User: This site on a PadR family transcriptional regulator from Actinomycetes mixes exposed aromatic rings with an arginine-rich loop. How does a minibinder cover the rings while satisfying so much positive charge?

Target: MPDLGAQDHIVLGLIARHGPLTPYELKARMEESIDYFWPVPHAQLYRIPARLAERGLLHEDAEETGRRRRVFQLTDAGREALRAWLADPQCAPPETRDPAQVKLFFADLGAPEDVVALARRQAAEHRRWLDRYRAMHAEIDPADTVRAQSRSRILELGIGHEQAYVDFWTELADHPDRIEHGDSASVNR

Starting binder: MIERLRELARAFRKDKDNDEIIDALFEELKEVGFSEEEVFEILDILDDDEDGMEEFEKIIKEKL

The predicted pose of the binder on its target:
Amino acid sequence: MPDLGAQDHIVLGLIARHGPLTPYELKARMEESIDYFWPVPHAQLYRIPARLAERGLLHEDAEETGRRRRVFQLTDAGREALRAWLADPQCAPPETRDPAQVKLFFADLGAPEDVVALARRQAAEHRRWLDRYRAMHAEIDPADTVRAQSRSRILELGIGHEQAYVDFWTELADHPDRIEHGDSASVNR
Amino acid sequence: MIERLRELARAFRKDKDNDEIIDALFEELKEVGFSEEEVFEILDILDDDEDGMEEFEKIIKEKL
């Protein structure tokens, strides 16, 4: 029995929340909600629902009119699989590899102005994400209390994360510690 | 171009699990003017065992 991944459970969860969906409607629901932290490529949006239906976790119907659009709905087995996954606190650790941190780690091997340029770019990029998350958070309808709570908490986490990165890179850009840089003879060891 | 679309469609029917082929079909069909919803529907048509390629040919010829 092959294990289900995070993308499989995202598809199950969106169908559980919204009822039967086509792959196009699934994409639209992701763009409204989860895409900013877990984007799913078009190829996967096409393939995952079909594979879940083959495994009996979704049920596939073809619409009789127009082009034969495939509609996917949750089965009892799919609902149980999603519930069991949500009940399991085990998660693989997030693996984040940030090239900007590697560049900072080795910054003494470069020119001092390179660190400032890096820090300015990083602050700007994280500020864009911060602004985007704040806008999304402001658009959450408080009348949908259950769904709004979960979406608000994820965005609050993202806002906190991006604010910390903005603060760090901005401070580094404005007040760079002078990283000691060797001349050409010293760098050659 | 219609011939590139035919090549991608045949490649998709031969290897339906290939992400690169599916993504290329999305890009090329959108360039011709299909909406994303229409592209998902075209993929379903291409997935059909018997008539998929013939229906695809009709659809792209009508779009020109």

Advisor: It has to balance nonpolar packing against well-placed polar groups. All structures and binding effects here come from computation, not measurement. Each round changes the parent, the best binder so far.

User: The first round changes glutamate 41 to tryptophan, aspartate 44 to methionine and aspartate 47 to leucine. Glu41 grazes the target's Arg67 and Arg69, both aspartates pair with its Arg70, and Asp44 hydrogen-bonds to its Tyr46. Does this reduce predicted binding?

Advisor: Yes, predicted binding falls, and the parent stays. No reliable pose emerges. Removing three acids beside arginines is plausibly costly, though no single change can be blamed.

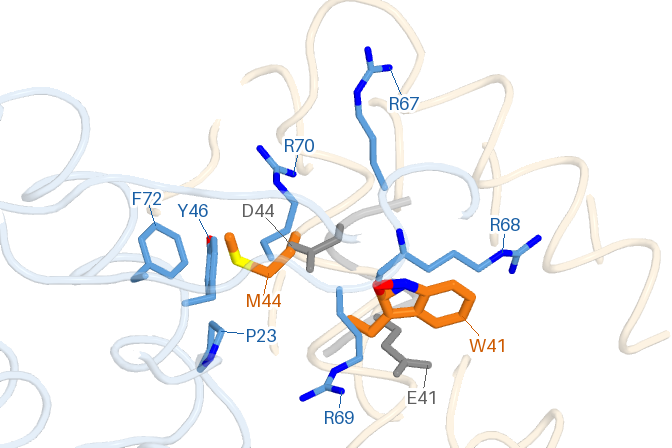
Aspartate 44 to methionine and glutamate 41 to tryptophan near the target's Tyr46 and Arg67 to Arg70, with old side chains gray, new ones orange and target residues blue. The close-ups each come from a single predicted structure, whose polar contacts are dashed; the discussion ignores those that don't recur across predictions.

User: Quick sanity check on aspartate 48 to phenylalanine, where the aspartate has no lasting target contact: gain, loss, or wash?

Advisor: A predicted gain, giving a new parent. Phe48 rests against the target's Arg70, probably because an aromatic face suits arginine's flat, charged end.

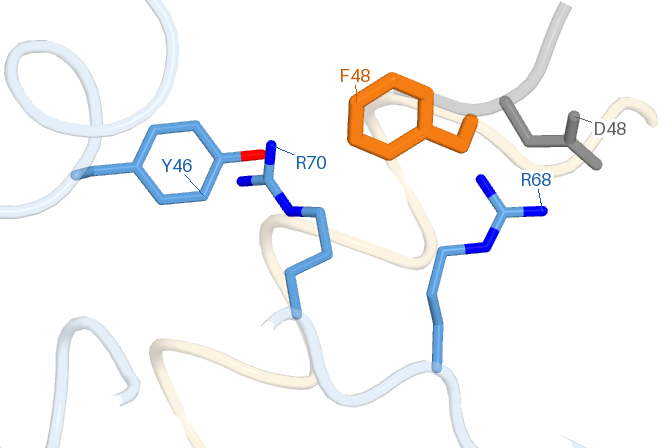
Aspartate 48 to phenylalanine, with the target's Tyr46, Arg68 and Arg70.

User: Next come glutamate 41 to aspartate and aspartate 47 to glutamate. In this parent they touch the target's Arg67 and hydrogen-bond to its Tyr46, respectively. Would one anticipate weaker predicted binding?

Advisor: No, better binding is predicted, and both carry forward. Asp41 pairs with the target's Arg69, as does the binder's Glu37. Glu47 keeps the hydrogen bond and pairs with the target's Arg47, which the binder's Asp19 releases. Charge is unchanged, so reach probably matters.

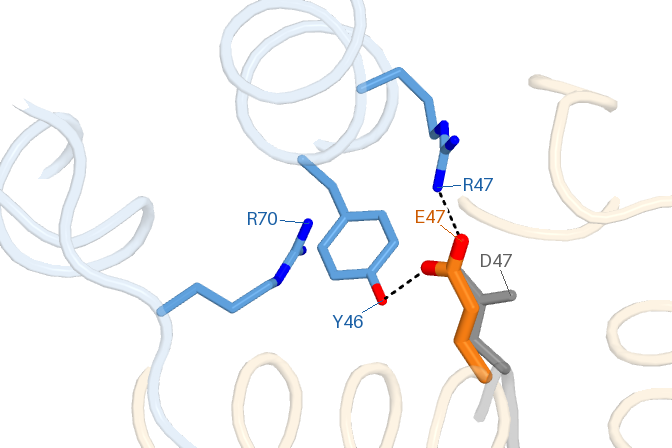
Aspartate 47 to glutamate, with the target's Tyr46, Arg47 and Arg70.

User: Take aspartate 23 to glutamate, glutamate 36 to glutamine and phenylalanine 48 to alanine. Asp23 hydrogen-bonds to the target's Ala43 backbone, Glu36 engages its Lys27 and His42 near its Glu31, and Phe48 covers its Arg70. Is this variant worse?

Advisor: Yes, worse in the prediction, so it is dropped. Glu23 bonds to the backbone of both His42 and Ala43. Gln36 still bonds to His42 but loses the Lys27 salt bridge, and Ala48 touches the target's Arg68 instead of Arg70. Those losses may outweigh the added bond.

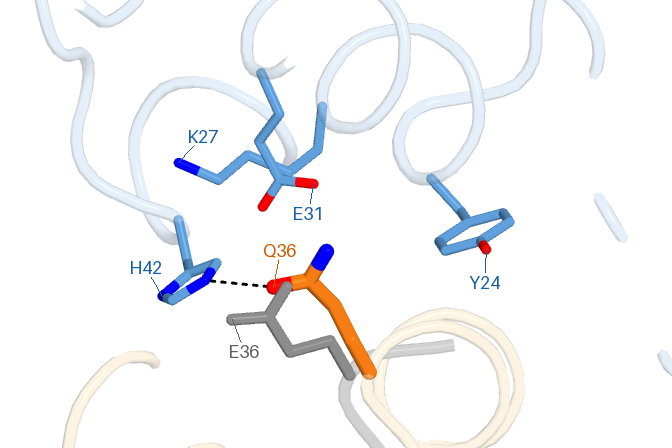
Glutamate 36 to glutamine, with the target's Tyr24, Lys27, Glu31 and His42.

User: Characterise the effect of aspartate 17 to glutamate with glutamate 36 to lysine. The old residues pair with the target's Arg47 and Lys27, respectively.

Advisor: Very unfavourable: predicted binding suffers greatly, and neither is kept. The complex has no dependable pose. Lysine facing Lys27 could be repelled, but the longer acid at 17 may also contribute.

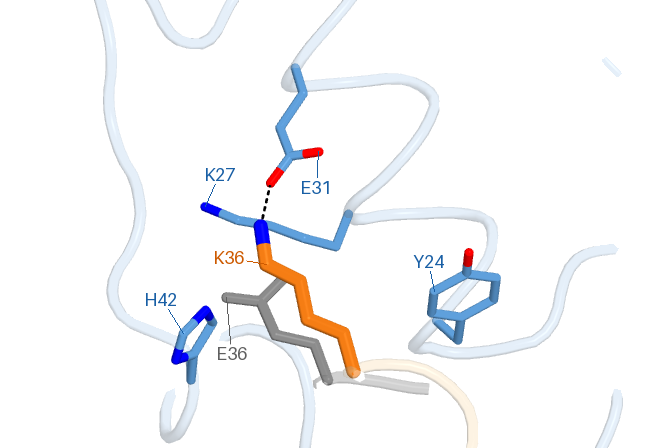
Glutamate 36 to lysine, with the target's Tyr24, Lys27, Glu31 and His42.

User: Does aspartate 23 to glutamate alone reduce computed binding? The aspartate bonds to the target's Ala43 backbone.

Advisor: No, it increases predicted binding and joins the parent. Glu23 lies against the target's His42 and Ala43 and bonds to both backbones, apparently thanks to its extra carbon. The fourth round's loss therefore points to the accompanying changes.

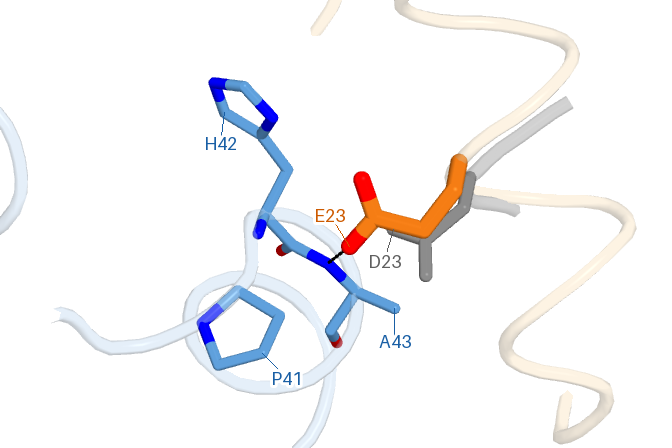
Aspartate 23 to glutamate, with the target's Pro41, His42 and Ala43.

User: Quick check on aspartate 19 to alanine, phenylalanine 40 to tryptophan and phenylalanine 48 to isoleucine. Asp19 bonds to the target's Gln44, Phe40 sits on its Pro23, Tyr24 and Tyr46, and Phe48 on its Arg70. Gain, loss, or wash?

Advisor: A large predicted loss, leaving the parent in place. Ala19 loses the bond, Trp40 additionally reaches the target's His42 and Leu45, and Ile48 still meets Arg70. Touching more residues need not mean fitting better, though the three effects cannot be separated.

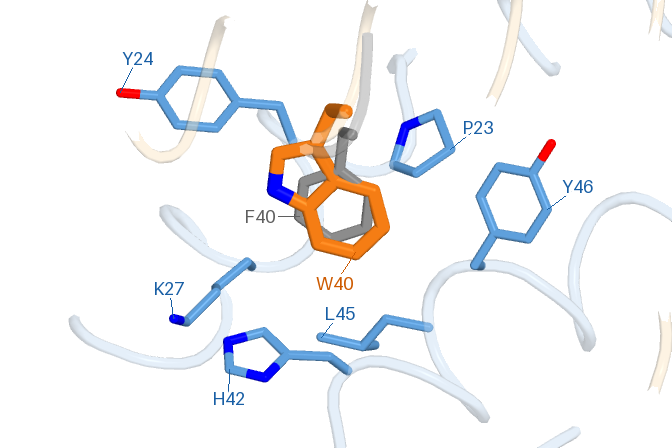
Phenylalanine 40 to tryptophan, with the target's Pro23, Tyr24, Lys27, His42, Leu45 and Tyr46.

User: Is weaker binding predicted for glutamate 23 to valine? The glutamate holds the target's His42 and Ala43 backbone.

Advisor: Yes, much weaker binding is predicted, so glutamate stays. Val23 touches only Ala43, and the binder's Asp19 trades the target's Gln44 for its Arg51. Valine's side chain cannot accept hydrogen bonds, which likely removes an anchor.

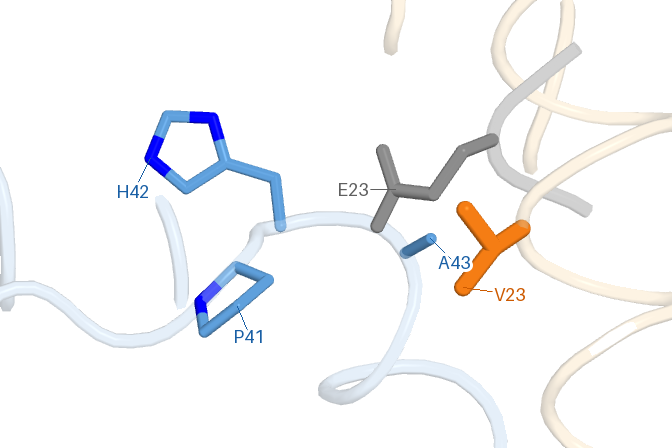
Glutamate 23 to valine, with the target's Pro41, His42 and Ala43.

User: Now phenylalanine 26 to asparagine, glutamate 36 to tryptophan and glutamate 47 to aspartate. Phe26 and Glu36 contact the target's His42, and Glu47 its Tyr46 and Arg47. Is this variant worse?

Advisor: Yes, it is predicted to be far worse and is discarded. Asn26 scarcely reaches His42, Trp36 lies against it without a hydrogen bond, and the binder's Glu23 lets go of it. Asp47 swaps the target's Arg47 for Arg70. A loosened hold on His42 is a plausible cause.

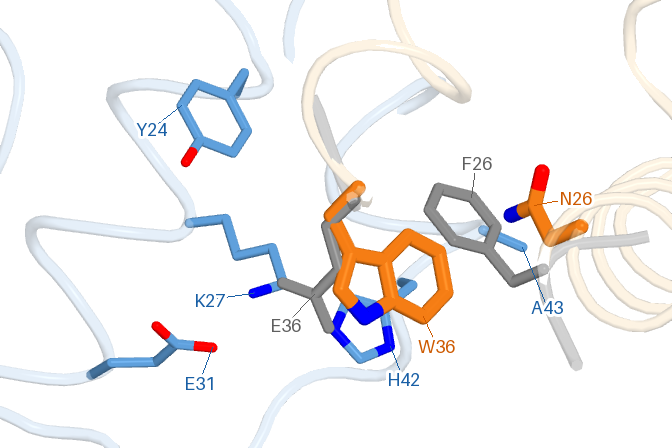
Glutamate 36 to tryptophan and phenylalanine 26 to asparagine, with the target's Tyr24, Lys27, Glu31, His42 and Ala43.

User: Characterise phenylalanine 26 to methionine, where the ring rests on the target's His42.

Advisor: Strongly unfavourable for predicted binding, so Phe26 remains. Met26 still touches His42, but the binder's Glu23 stops packing there and its Glu36 loses its hydrogen bond. A rigid ring may organise this cluster better than a flexible chain.

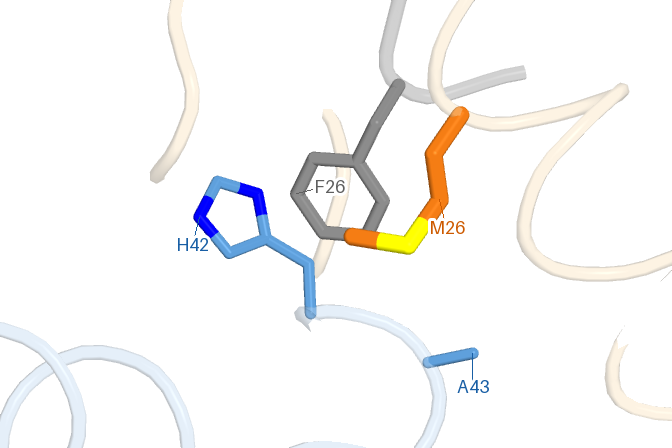
Phenylalanine 26 to methionine, with the target's His42 and Ala43.

User: Do lysine 30 to arginine, aspartate 41 to glutamate and phenylalanine 48 to aspartate reduce modelled binding? Lys30 brushes the target's His42, Asp41 pairs with its Arg69, and Phe48 covers its Arg70.

Advisor: Yes, predicted binding drops sharply, and the parent stands. Arg30 and Asp48 find no stable partner, while Glu41 only skims the arginine loop. Undoing changes from two earlier gains probably explains it.

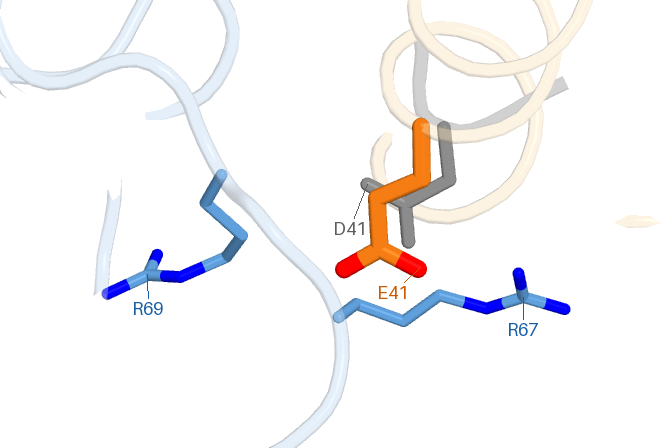
Aspartate 41 to glutamate, with the target's Arg67 and Arg69.

User: Gain, loss, or wash for glutamate 23 to aspartate with leucine 43 to threonine? Glu23 holds the target's His42 and Ala43, while Leu43 packs against its Tyr46 and bonds to it through the backbone.

Advisor: A large predicted loss, so neither is retained. Thr43 keeps both Tyr46 contacts, but Asp23 bonds only to Ala43. That fits a need for glutamate's reach, although threonine may cost something too.

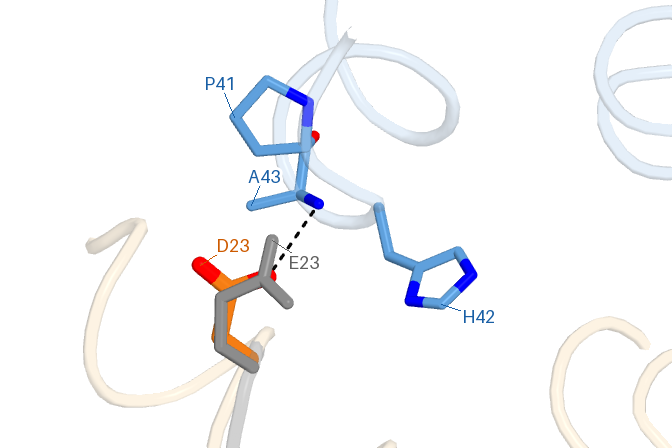
Glutamate 23 to aspartate, with the target's Pro41, His42 and Ala43.

User: Consider aspartate 44 to asparagine, aspartate 49 to serine and lysine 58 to glutamate. Asp44 bonds to the target's Tyr46 and pairs with its Arg70, while the others have no lasting contact. Would one anticipate weaker computed binding?

Advisor: No, better binding is expected, and all three enter the parent. Asn44 bonds to the target's Arg68 backbone, Ser49 also bonds to Arg68, and Glu58 makes no steady contact. Engaging Arg68 may more than repay the lost salt bridge, though the credit cannot be divided.

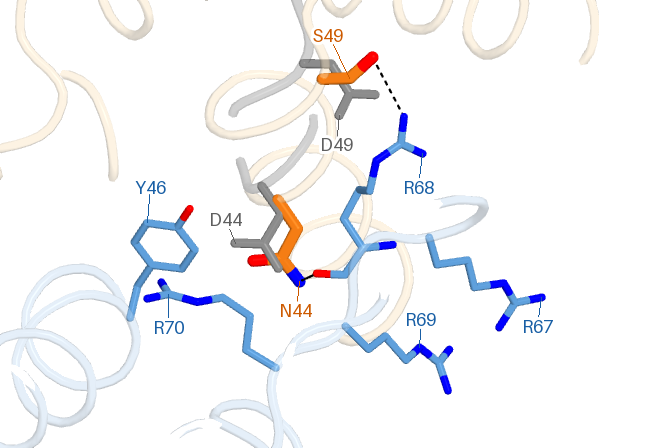
Aspartate 44 to asparagine and aspartate 49 to serine, with the target's Tyr46 and Arg67 to Arg70.

User: Is a variant with lysine 16 to glycine and glutamate 28 to valine worse? Lys16 just reaches the target's Arg47, and Glu28 has no regular partner.

Advisor: No, they are predicted to be comparable, and the parent is kept. Gly16 bonds to Arg47 through its backbone, and Val28 stays off the target. The contacts do not explain why that bond brings no gain.

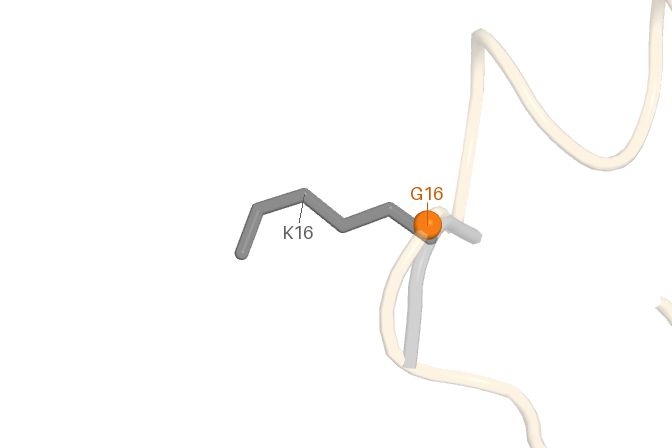
Lysine 16 to glycine, with no target residue close enough to draw.

User: Characterise lysine 30 to arginine alone, where lysine brushes the target's His42.

Advisor: Neutral: predicted binding is essentially unaltered, and Lys30 stays. Arg30 makes no persistent contact, suggesting that the eleventh round's loss came from its other changes.

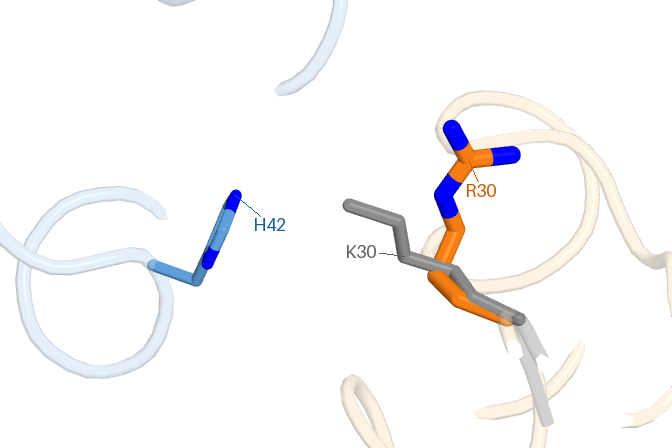
Lysine 30 to arginine, with the target's His42.

User: Which design is best overall, and what does this target want?

Advisor: The thirteenth round's design, predicted to bind far better than the start, with a confidently modelled interface.

Final binder: MIERLRELARAFRKDKDNDEIIEALFEELKEVGFSEEEVFDILNILEFSEDGMEEFEEIIKEKL

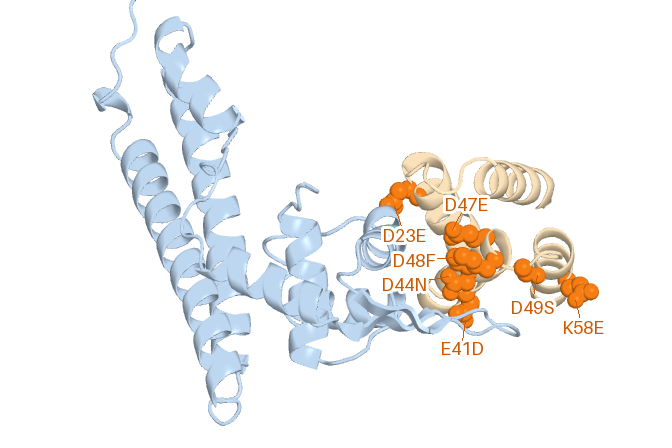
The final complex, with the target pale blue, the binder pale orange and side chains differing from the start as orange spheres.

The predictions favor holding the target's His42 and Ala43 with a long acid at binder position 23 and an aromatic ring at 26, both supported by single changes, as is phenylalanine at 48 against the target's Arg70. The binder's Phe12, Phe40 and Leu43 pack around the target's Tyr46, although their individual worth is not isolated.

Around that core, the favored design pairs binder Asp17 with target Arg47, Glu36 with Lys27, and Glu37 and Asp41 with the arginine loop. Its Asp19 and Glu47 hydrogen-bond to the target's Gln44 and Tyr46, and neutral polar Asn44 and Ser49 engage the target's Arg68.

The predictions argue against a shorter or nonpolar residue at binder position 23 and against losing the rings at 26 or 48. Less certainly, they disfavor a positive charge at 36 and replacing the loop-facing acids wholesale with hydrophobic side chains.